# A Greasy Patch Ringed by Lysines: A Nanobody on an Archaeal S4 Domain

The target is an S4 domain-containing protein from Archaea; S4 domains are a widespread family of RNA-binding modules. Its surface poses a mixed chemical problem. Isoleucine, leucine and phenylalanine side chains form an apolar patch that rewards burial, but lysines surround it and exposed backbone groups need polar partners. A binder must satisfy both kinds of surface at once.

Target sequence: MDKDYIELNTIIKLLNFATSGGEAKMFIRSGKVIVNGIVETRNGKKLRKGDIIEIQGKKYTPDKFIKK

The binder is a nanobody, which meets its target through three loops, CDR1, CDR2 and CDR3. Residues are numbered sequentially along each chain.

Starting nanobody: QVQLVESGGGVVQTGDSLMLSCTVSGHTSDIIAIGWFRQTPRKQREFVAAIVLGFDNEIYGNSVKGRFTVSRDNAKNMVYLRMNSLKPEDTAVYFCAVNLNPYGVVKDPKDYNYWGQGTQVTVSS

Computed backbone of the complex, before any changes:
């Protein structure tokens, strides 16, 4: 795990808002995910340390999952 | 290498509660999730519950949601599974396991890298 990013769809699956990549894609494309204050619909959006993800009013950071 | 040891299994009656423990040792800094799975003879391992470290969210299988609680004591490197309202269909060998890969599926046993030896839970009628 040596990338400086993690994809949004992976985060959606880790949070259990989806159980598969296809389900994660549909969840993201439905406009339920906010990244850094802006609705994000790109399934493969690269998230980096310091990014803020908001879903259903709760905020998350991807930092634990990025080793660089 | 990560080592896992389950404990707390036993024989109980329908409606009883039981708490399983999992001691996690070795190289723990890369653990993404710690999960509980169960297996009966002739069936594949069934996902029971997991904690995703970093988010601290708990994930439950449909058959145990509302009855089981997974929790963690980070200071002691322990993960617990509290099982309430036990039914005969909960009878199984229970395993704890660790997932080191955030790109895997938390509910899929194939994505877990290290496994304990298992502890038997038997729920009599």

In the starting model, CDR2 lies over the apolar patch, with binder Phe55 against target Ile11, Leu14, Leu15, Tyr60 and Phe65. CDR3 reaches target Met1, Ile6 and Thr10, while CDR1 sits near target Phe65 and Lys67. Each step below is compared with the working design, the best one so far. Structures and outcomes alike are computed; no laboratory measurement of affinity supports them.

## The CDR3 tip and the edge of CDR2

The first step is P102L, in CDR3. Binder Pro102 rests against target Met1 and Ile6. The substitution is predicted to boost binding, and Leu102 enters the working design. It keeps Ile6, gives up Met1, and adds target Thr10 and Phe65. A salt bridge between binder Asp30 and target Lys67 disappears. Leucine's longer, more flexible apolar side chain probably suits this greasy spot better than proline's compact ring.

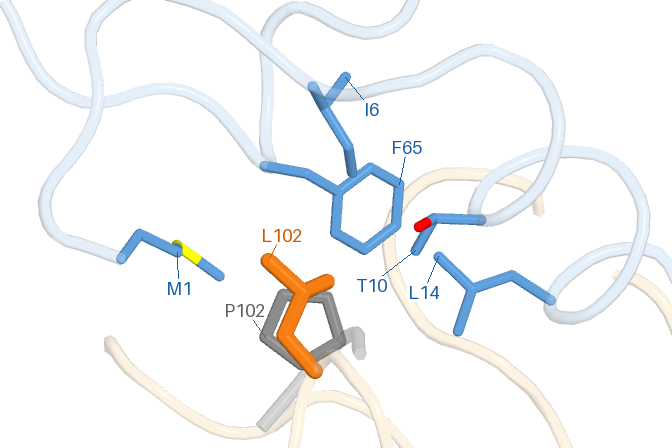
P102L in close-up, old side chain gray, new one orange, and target Met1, Ile6, Thr10, Leu14 and Phe65 blue. Each close-up shows one of several predicted models, with close polar atoms joined by dashes; a bond that most other predictions lack is treated as absent in the text.

I59W falls at the edge of CDR2, where binder Ile59 touches only target Asn16. The new design comes out ahead in the prediction, so Trp59 is carried forward. Its side chain touches target Leu14 as well as Asn16 and hydrogen-bonds to the backbone of Leu14. In CDR1, the backbone of binder Ile31 gains a hydrogen bond to target Lys64. Tryptophan likely helps by pairing a broad apolar surface with a polar group, which isoleucine lacks.

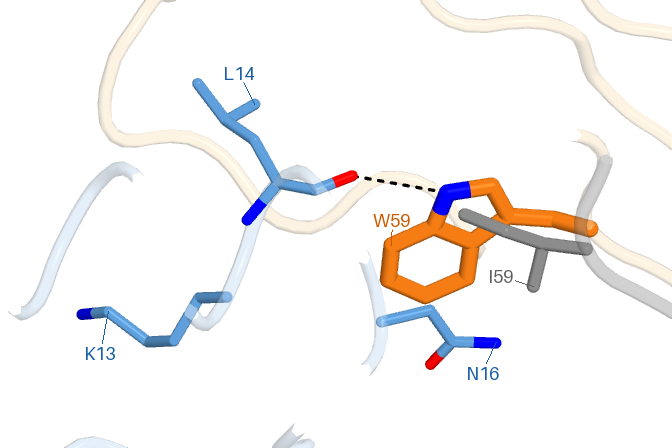
I59W beside target Lys13, Leu14 and Asn16.

W59S tests the same position with a small polar residue in place of the tryptophan just described. Predicted binding is far weaker, and Trp59 stays. Ser59 still touches target Asn16 but loses both the contact and the hydrogen bond to Leu14. The backbone bonds from binder Ser29 and Ile31 to target Lys64 vanish too. Serine is polar, but probably too small to cover this edge.

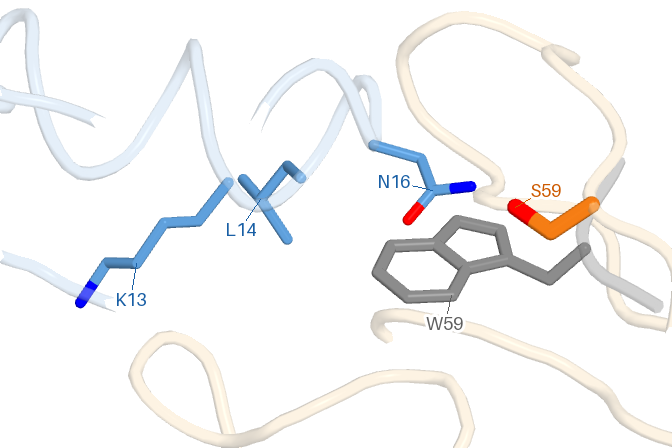
W59S beside target Lys13, Leu14 and Asn16.

## The centre of CDR2

L53I/F55S changes two CDR2 residues together. Binder Leu53 makes only faint contact with target Lys64 and Phe65, whereas Phe55 covers Ile11, Leu14, Leu15, Tyr60 and Phe65. The pair is far inferior by the score and is set aside. The modelled placement is too uncertain for its new contacts to be read. Replacing a large apolar side chain with small, polar serine over a greasy patch is a plausible cause, though the pair does not separate the two effects.

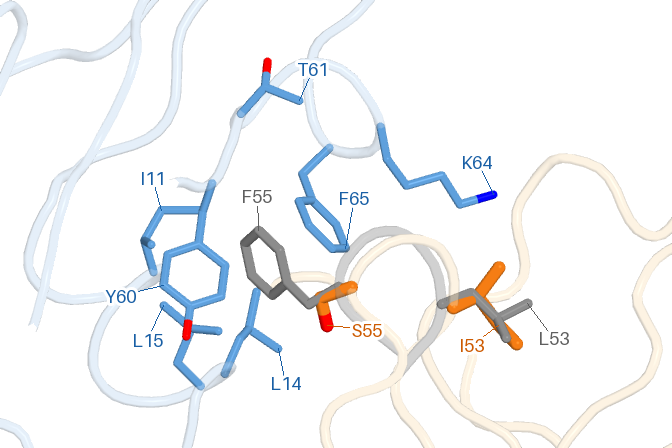
L53I/F55S, laid onto the earlier design's pose, with target Ile11, Leu14, Leu15, Tyr60, Thr61, Lys64 and Phe65.

L53F puts an aromatic ring at the first of those positions, where leucine only grazes target Lys64 and Phe65. The variant is predicted to diminish binding, and Leu53 remains. Phe53 makes the same faint contacts, so the added bulk appears to buy nothing there. The backbone hydrogen bond from binder Ile31 to target Lys64 is lost.

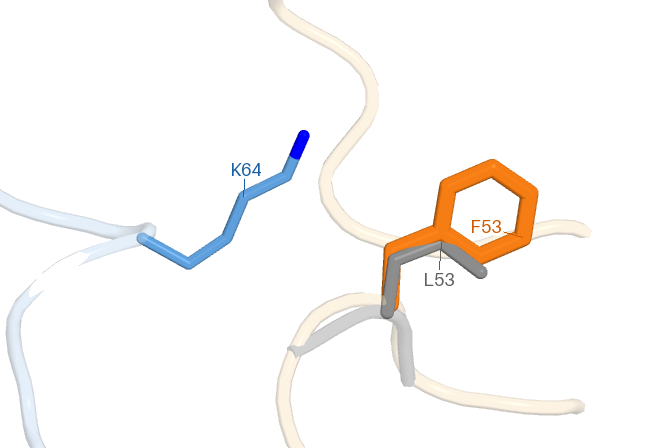
L53F near target Lys64.

N57V/W59I alters two neighbours on CDR2. The side chain of binder Asn57 hydrogen-bonds to the backbone of target Leu14 and Leu15 and rests on Leu15; Trp59 contacts Leu14 and Asn16 and bonds to the backbone of Leu14. By the score this double variant falls far behind, and neither change is kept. Val57 still touches Leu15 and Ile59 still touches Asn16, but the side-chain hydrogen bonds are gone. So are the Ile31 backbone bond to Lys64 and binder Val52's contact with Phe65. Two apolar side chains in place of two that can hydrogen-bond probably leave polar backbone unsatisfied; their separate shares are unknown.

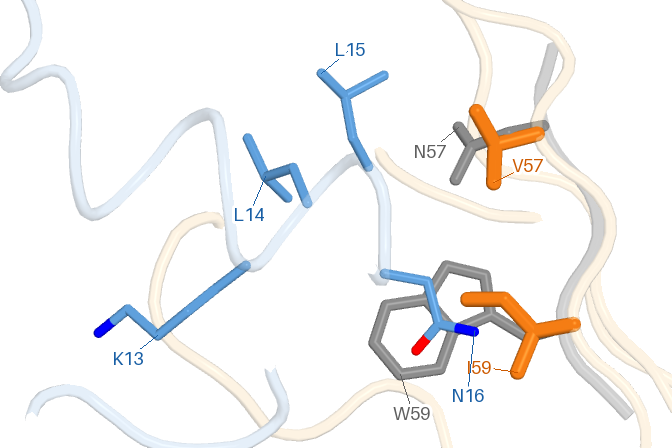
N57V/W59I with target Lys13, Leu14, Leu15 and Asn16.

N57W changes position 57 alone, replacing the compact asparagine and its bonds to target Leu14 and Leu15 with a large aromatic residue. Predicted binding is much weaker, and Asn57 stays. No dependable placement emerges, so the new contacts are unknown. Size is the likely difficulty, since tryptophan is far bulkier than asparagine.

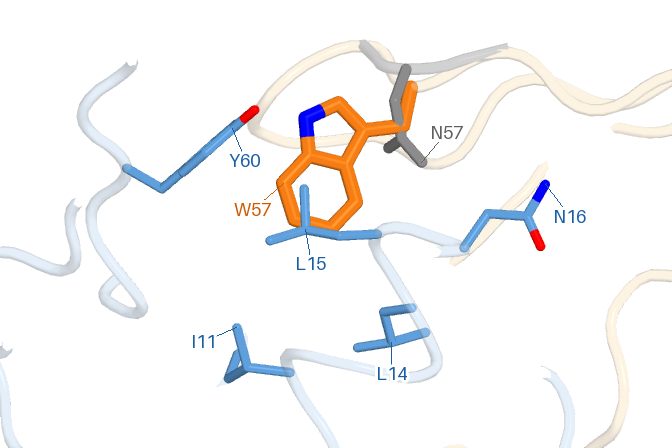
N57W, laid onto the earlier design's pose, with target Ile11, Leu14, Leu15, Asn16 and Tyr60.

V52M/W59L joins a residue beneath the loop's centre to one at its edge. Binder Val52 rests on target Phe65, and Trp59 makes its contacts with Leu14 and Asn16. The combination comes out far behind in the prediction and is not adopted. The model gives no trustworthy view of Met52 or Leu59. Leucine cannot supply the side-chain hydrogen bond of Trp59, which may contribute, but the effect of V52M remains unresolved.

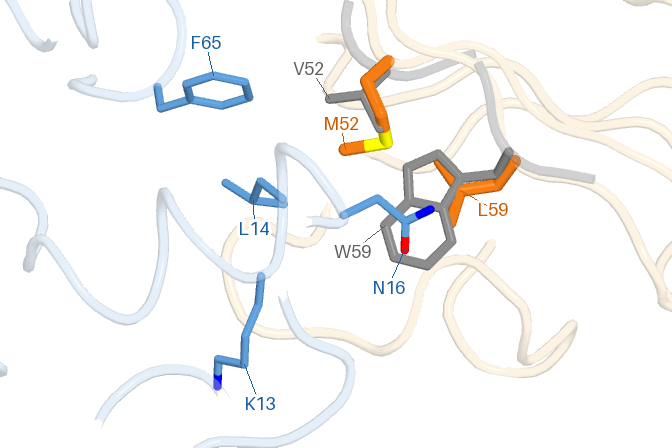
V52M/W59L with target Lys13, Leu14, Asn16 and Phe65.

## CDR1 beside the lysines

S29I introduces an apolar side chain into CDR1. Binder Ser29 meets the target through its backbone, which hydrogen-bonds to Lys64. The substitution is predicted to diminish binding severely, so Ser29 is retained. Yet Ile29 keeps that backbone bond, and binder Asp30 regains a salt bridge with target Lys67. The contacts do not explain the loss.

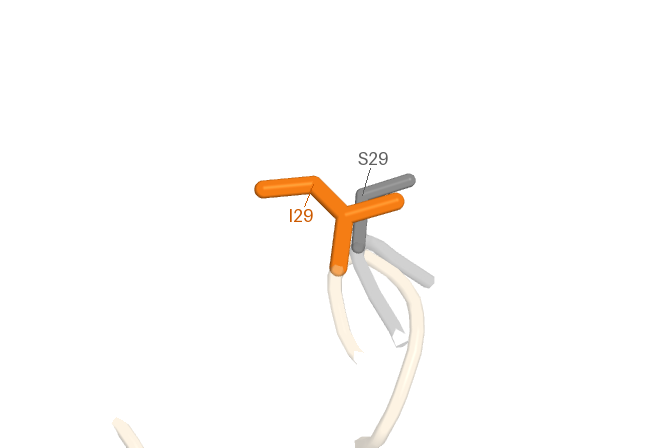
S29I in CDR1, with no target residue close enough to be drawn.

## The CDR3 contacts

Y103W exchanges one aromatic residue for a larger one. In the working design, binder Tyr103 touches target Thr10. The tryptophan variant is far inferior by the score, and Tyr103 stays. Its contacts cannot be read with confidence. The greater bulk of tryptophan, or the loss of tyrosine's hydroxyl, could be responsible.

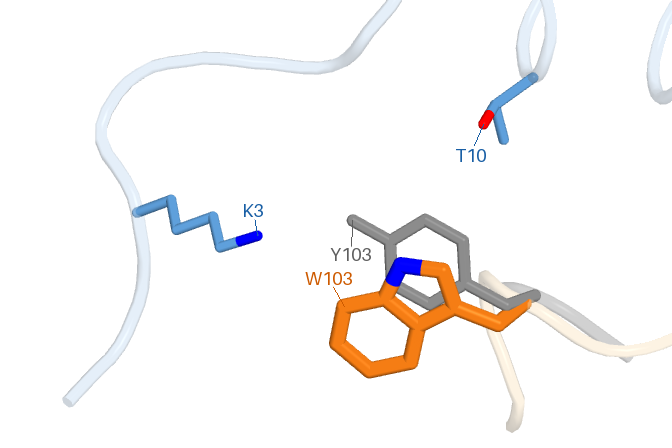
Y103W near target Lys3 and Thr10.

L102N returns to the CDR3 tip, where binder Leu102 now lies against target Ile6 and Phe65. Asparagine is similar in size but polar. Predicted binding drops sharply, and Leu102 is kept. The variant's placement is unreliable, but a polar amide facing two apolar side chains is a reasonable explanation.

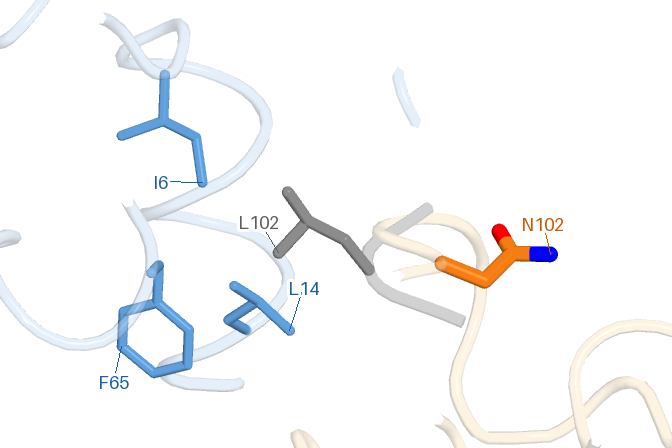
L102N with target Ile6, Leu14 and Phe65.

## The centre of CDR2 again

F55L replaces the large ring over the patch with a smaller apolar side chain. Binder Phe55 touches target Ile11, Leu14, Leu15, Tyr60 and Phe65. This version is superior by the score, and Leu55 joins the working design. It holds four of those five contacts, with Ile11 missing. Nearby, binder Leu53 gains contact with Lys64 while Val52 loses Phe65. This nearly even exchange does not account for the gain; it shows only that an aromatic ring is not required here.

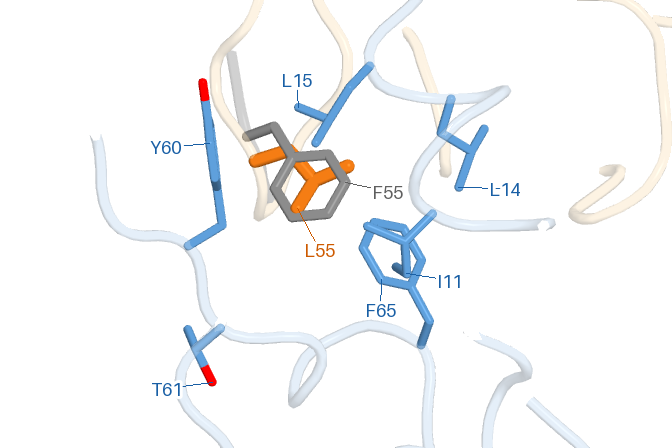
F55L over target Ile11, Leu14, Leu15, Tyr60, Thr61 and Phe65.

## CDR1 and CDR3 around the patch

I31Y places a bulky aromatic residue in CDR1, where the backbone of binder Ile31 hydrogen-bonds to target Lys64. The change puts the design far behind in the prediction, and Ile31 stays. The model does not settle on a clear arrangement for Tyr31. Its extra size may disturb the loop that presents the backbone bond.

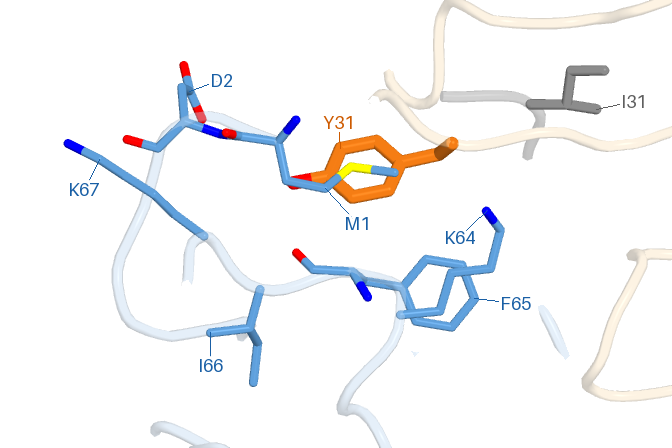
I31Y, laid onto the earlier design's pose, with target Met1, Asp2, Lys64, Phe65, Ile66 and Lys67.

L102Y/G104A makes two changes in CDR3. Binder Leu102 touches target Ile6 and Phe65; Gly104 has no steady contact. Predicted binding is much weaker, and both original residues remain. Tyr102 holds Ile6 and adds Thr10 but loses Phe65, while Ala104 still touches nothing steadily. Binder Tyr103 loses Thr10 and Leu53 loses Lys64, although Asp30 regains its salt bridge with Lys67. The larger tyrosine may displace its neighbours, but G104A could also contribute.

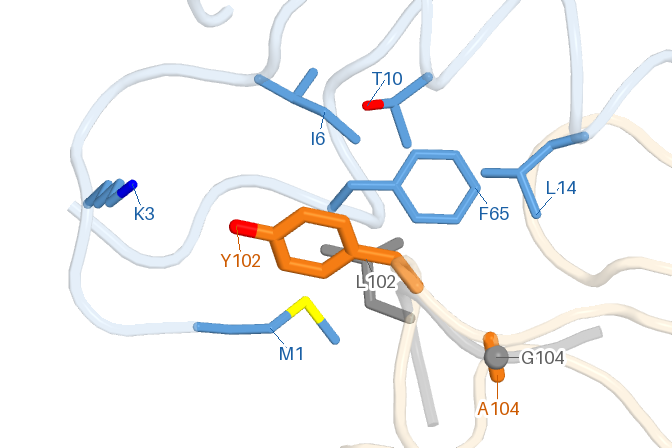
L102Y/G104A with target Met1, Lys3, Ile6, Thr10, Leu14 and Phe65.

L102Y/V105Q pairs the same tyrosine with a different partner. Binder Val105, like Gly104, has no steady target contact. This pair is also predicted to diminish binding greatly, and it is dropped. Tyr102 touches Met1 and Ile6, again without Phe65, and Gln105 remains unattached. Binder Tyr103 gains a hydrogen bond to target Lys3 but loses Thr10, and the Leu53 contact with Lys64 disappears. Loss of the apolar contact with Phe65 is common to both tyrosine variants and may matter.

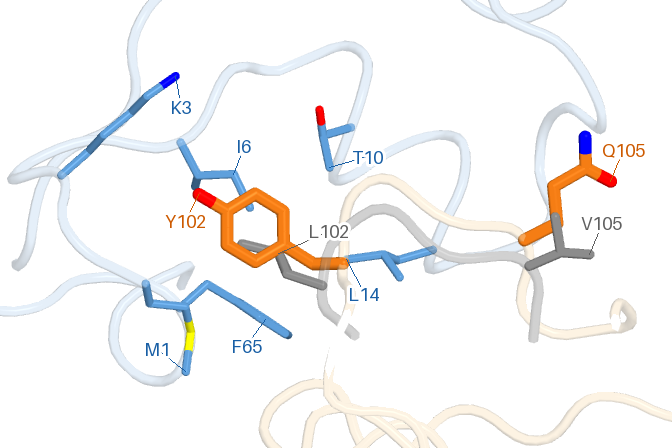
L102Y/V105Q with target Met1, Lys3, Ile6, Thr10, Leu14 and Phe65.

G54K adds a long, positively charged side chain to CDR2. Binder Gly54 lies close to target Thr61 and Lys64 with only slight contact. The lysine variant is far inferior by the score, and Gly54 is retained. Its position is not modelled clearly enough to list contacts. Repulsion between like charges near target Lys64 is a likely factor.

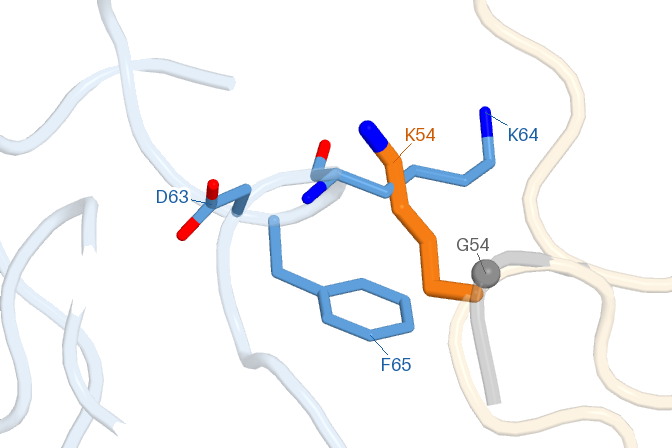
G54K, laid onto the earlier design's pose, near target Asp63, Lys64 and Phe65.

S29P/V105Q couples CDR1 with CDR3. Binder Ser29 offers its backbone hydrogen bond to target Lys64, and Val105 has no steady contact. Together the substitutions are predicted to strengthen binding, and both are carried forward. Pro29 has no steady contact, Gln105 only grazes target Thr19, and binder Asp30 now touches Met1. These modest changes do not clearly explain the gain, nor can it be assigned to either substitution.

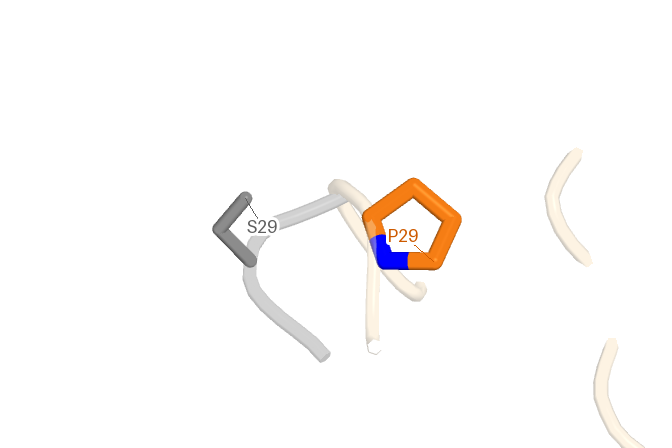
S29P/V105Q, centred on S29P, with no target residue close enough to be drawn.

## The residue over the patch

L55F puts the original phenylalanine back into the changed surroundings. Binder Leu55 now touches target Ile11, Leu14, Leu15, Tyr60 and Phe65. The reversal leaves predicted binding weaker, and Leu55 stays. Phe55 reaches the same five residues; binder Asn57 gains a hydrogen bond to the backbone of Leu15, and Trp59 gains contact with Lys13. The contact pattern gives no reason for the decline.

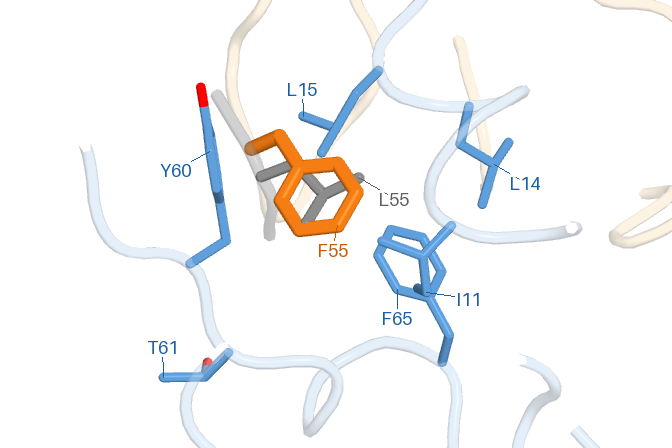
L55F over target Ile11, Leu14, Leu15, Tyr60, Thr61 and Phe65.

The best design overall therefore carries S29P, F55L, I59W, P102L and V105Q, and is predicted to bind far better than the starting nanobody.

Final nanobody: QVQLVESGGGVVQTGDSLMLSCTVSGHTPDIIAIGWFRQTPRKQREFVAAIVLGLDNEWYGNSVKGRFTVSRDNAKNMVYLRMNSLKPEDTAVYFCAVNLNLYGQVKDPKDYNYWGQGTQVTVSS

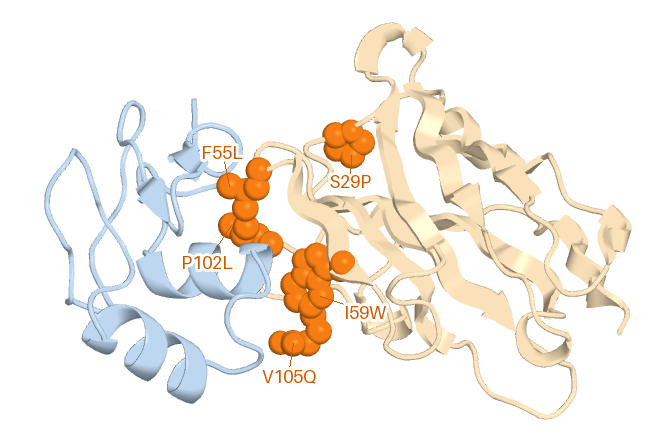
The whole final complex, target pale blue and nanobody pale orange, with side chains that differ from the start as orange spheres.

## What this target wants from a binder

The predictions favor a CDR2 that is apolar at its centre and able to hydrogen-bond at its edge. At position 55, leucine over target Ile11, Leu14, Leu15, Tyr60 and Phe65 is preferred to phenylalanine in both settings tested. Position 59 favors tryptophan, which covers Leu14 and Asn16 and bonds to the backbone of Leu14; isoleucine and serine fare worse. Compact, polar Asn57 complements the same stretch of backbone, and tryptophan there is strongly disfavored.

In CDR3, position 102 favors leucine against target Ile6 and Phe65. Asparagine is a poor replacement, and tyrosine fails in both pairs tested, though its partners may share the blame. Tyr103 is preferred to tryptophan beside Thr10.

Near target Lys64, the predictions favor keeping Ile31, Leu53 and Gly54, and avoiding added bulk at 31 or 53 and positive charge at 54. Isoleucine at 29 is disfavored; proline is favorable together with Gln105, but their separate effects are unknown. The broader lesson is to match apolar side chains to the patch, keep polar groups where they meet exposed backbone, and remember that a longer list of contacts does not guarantee a better prediction.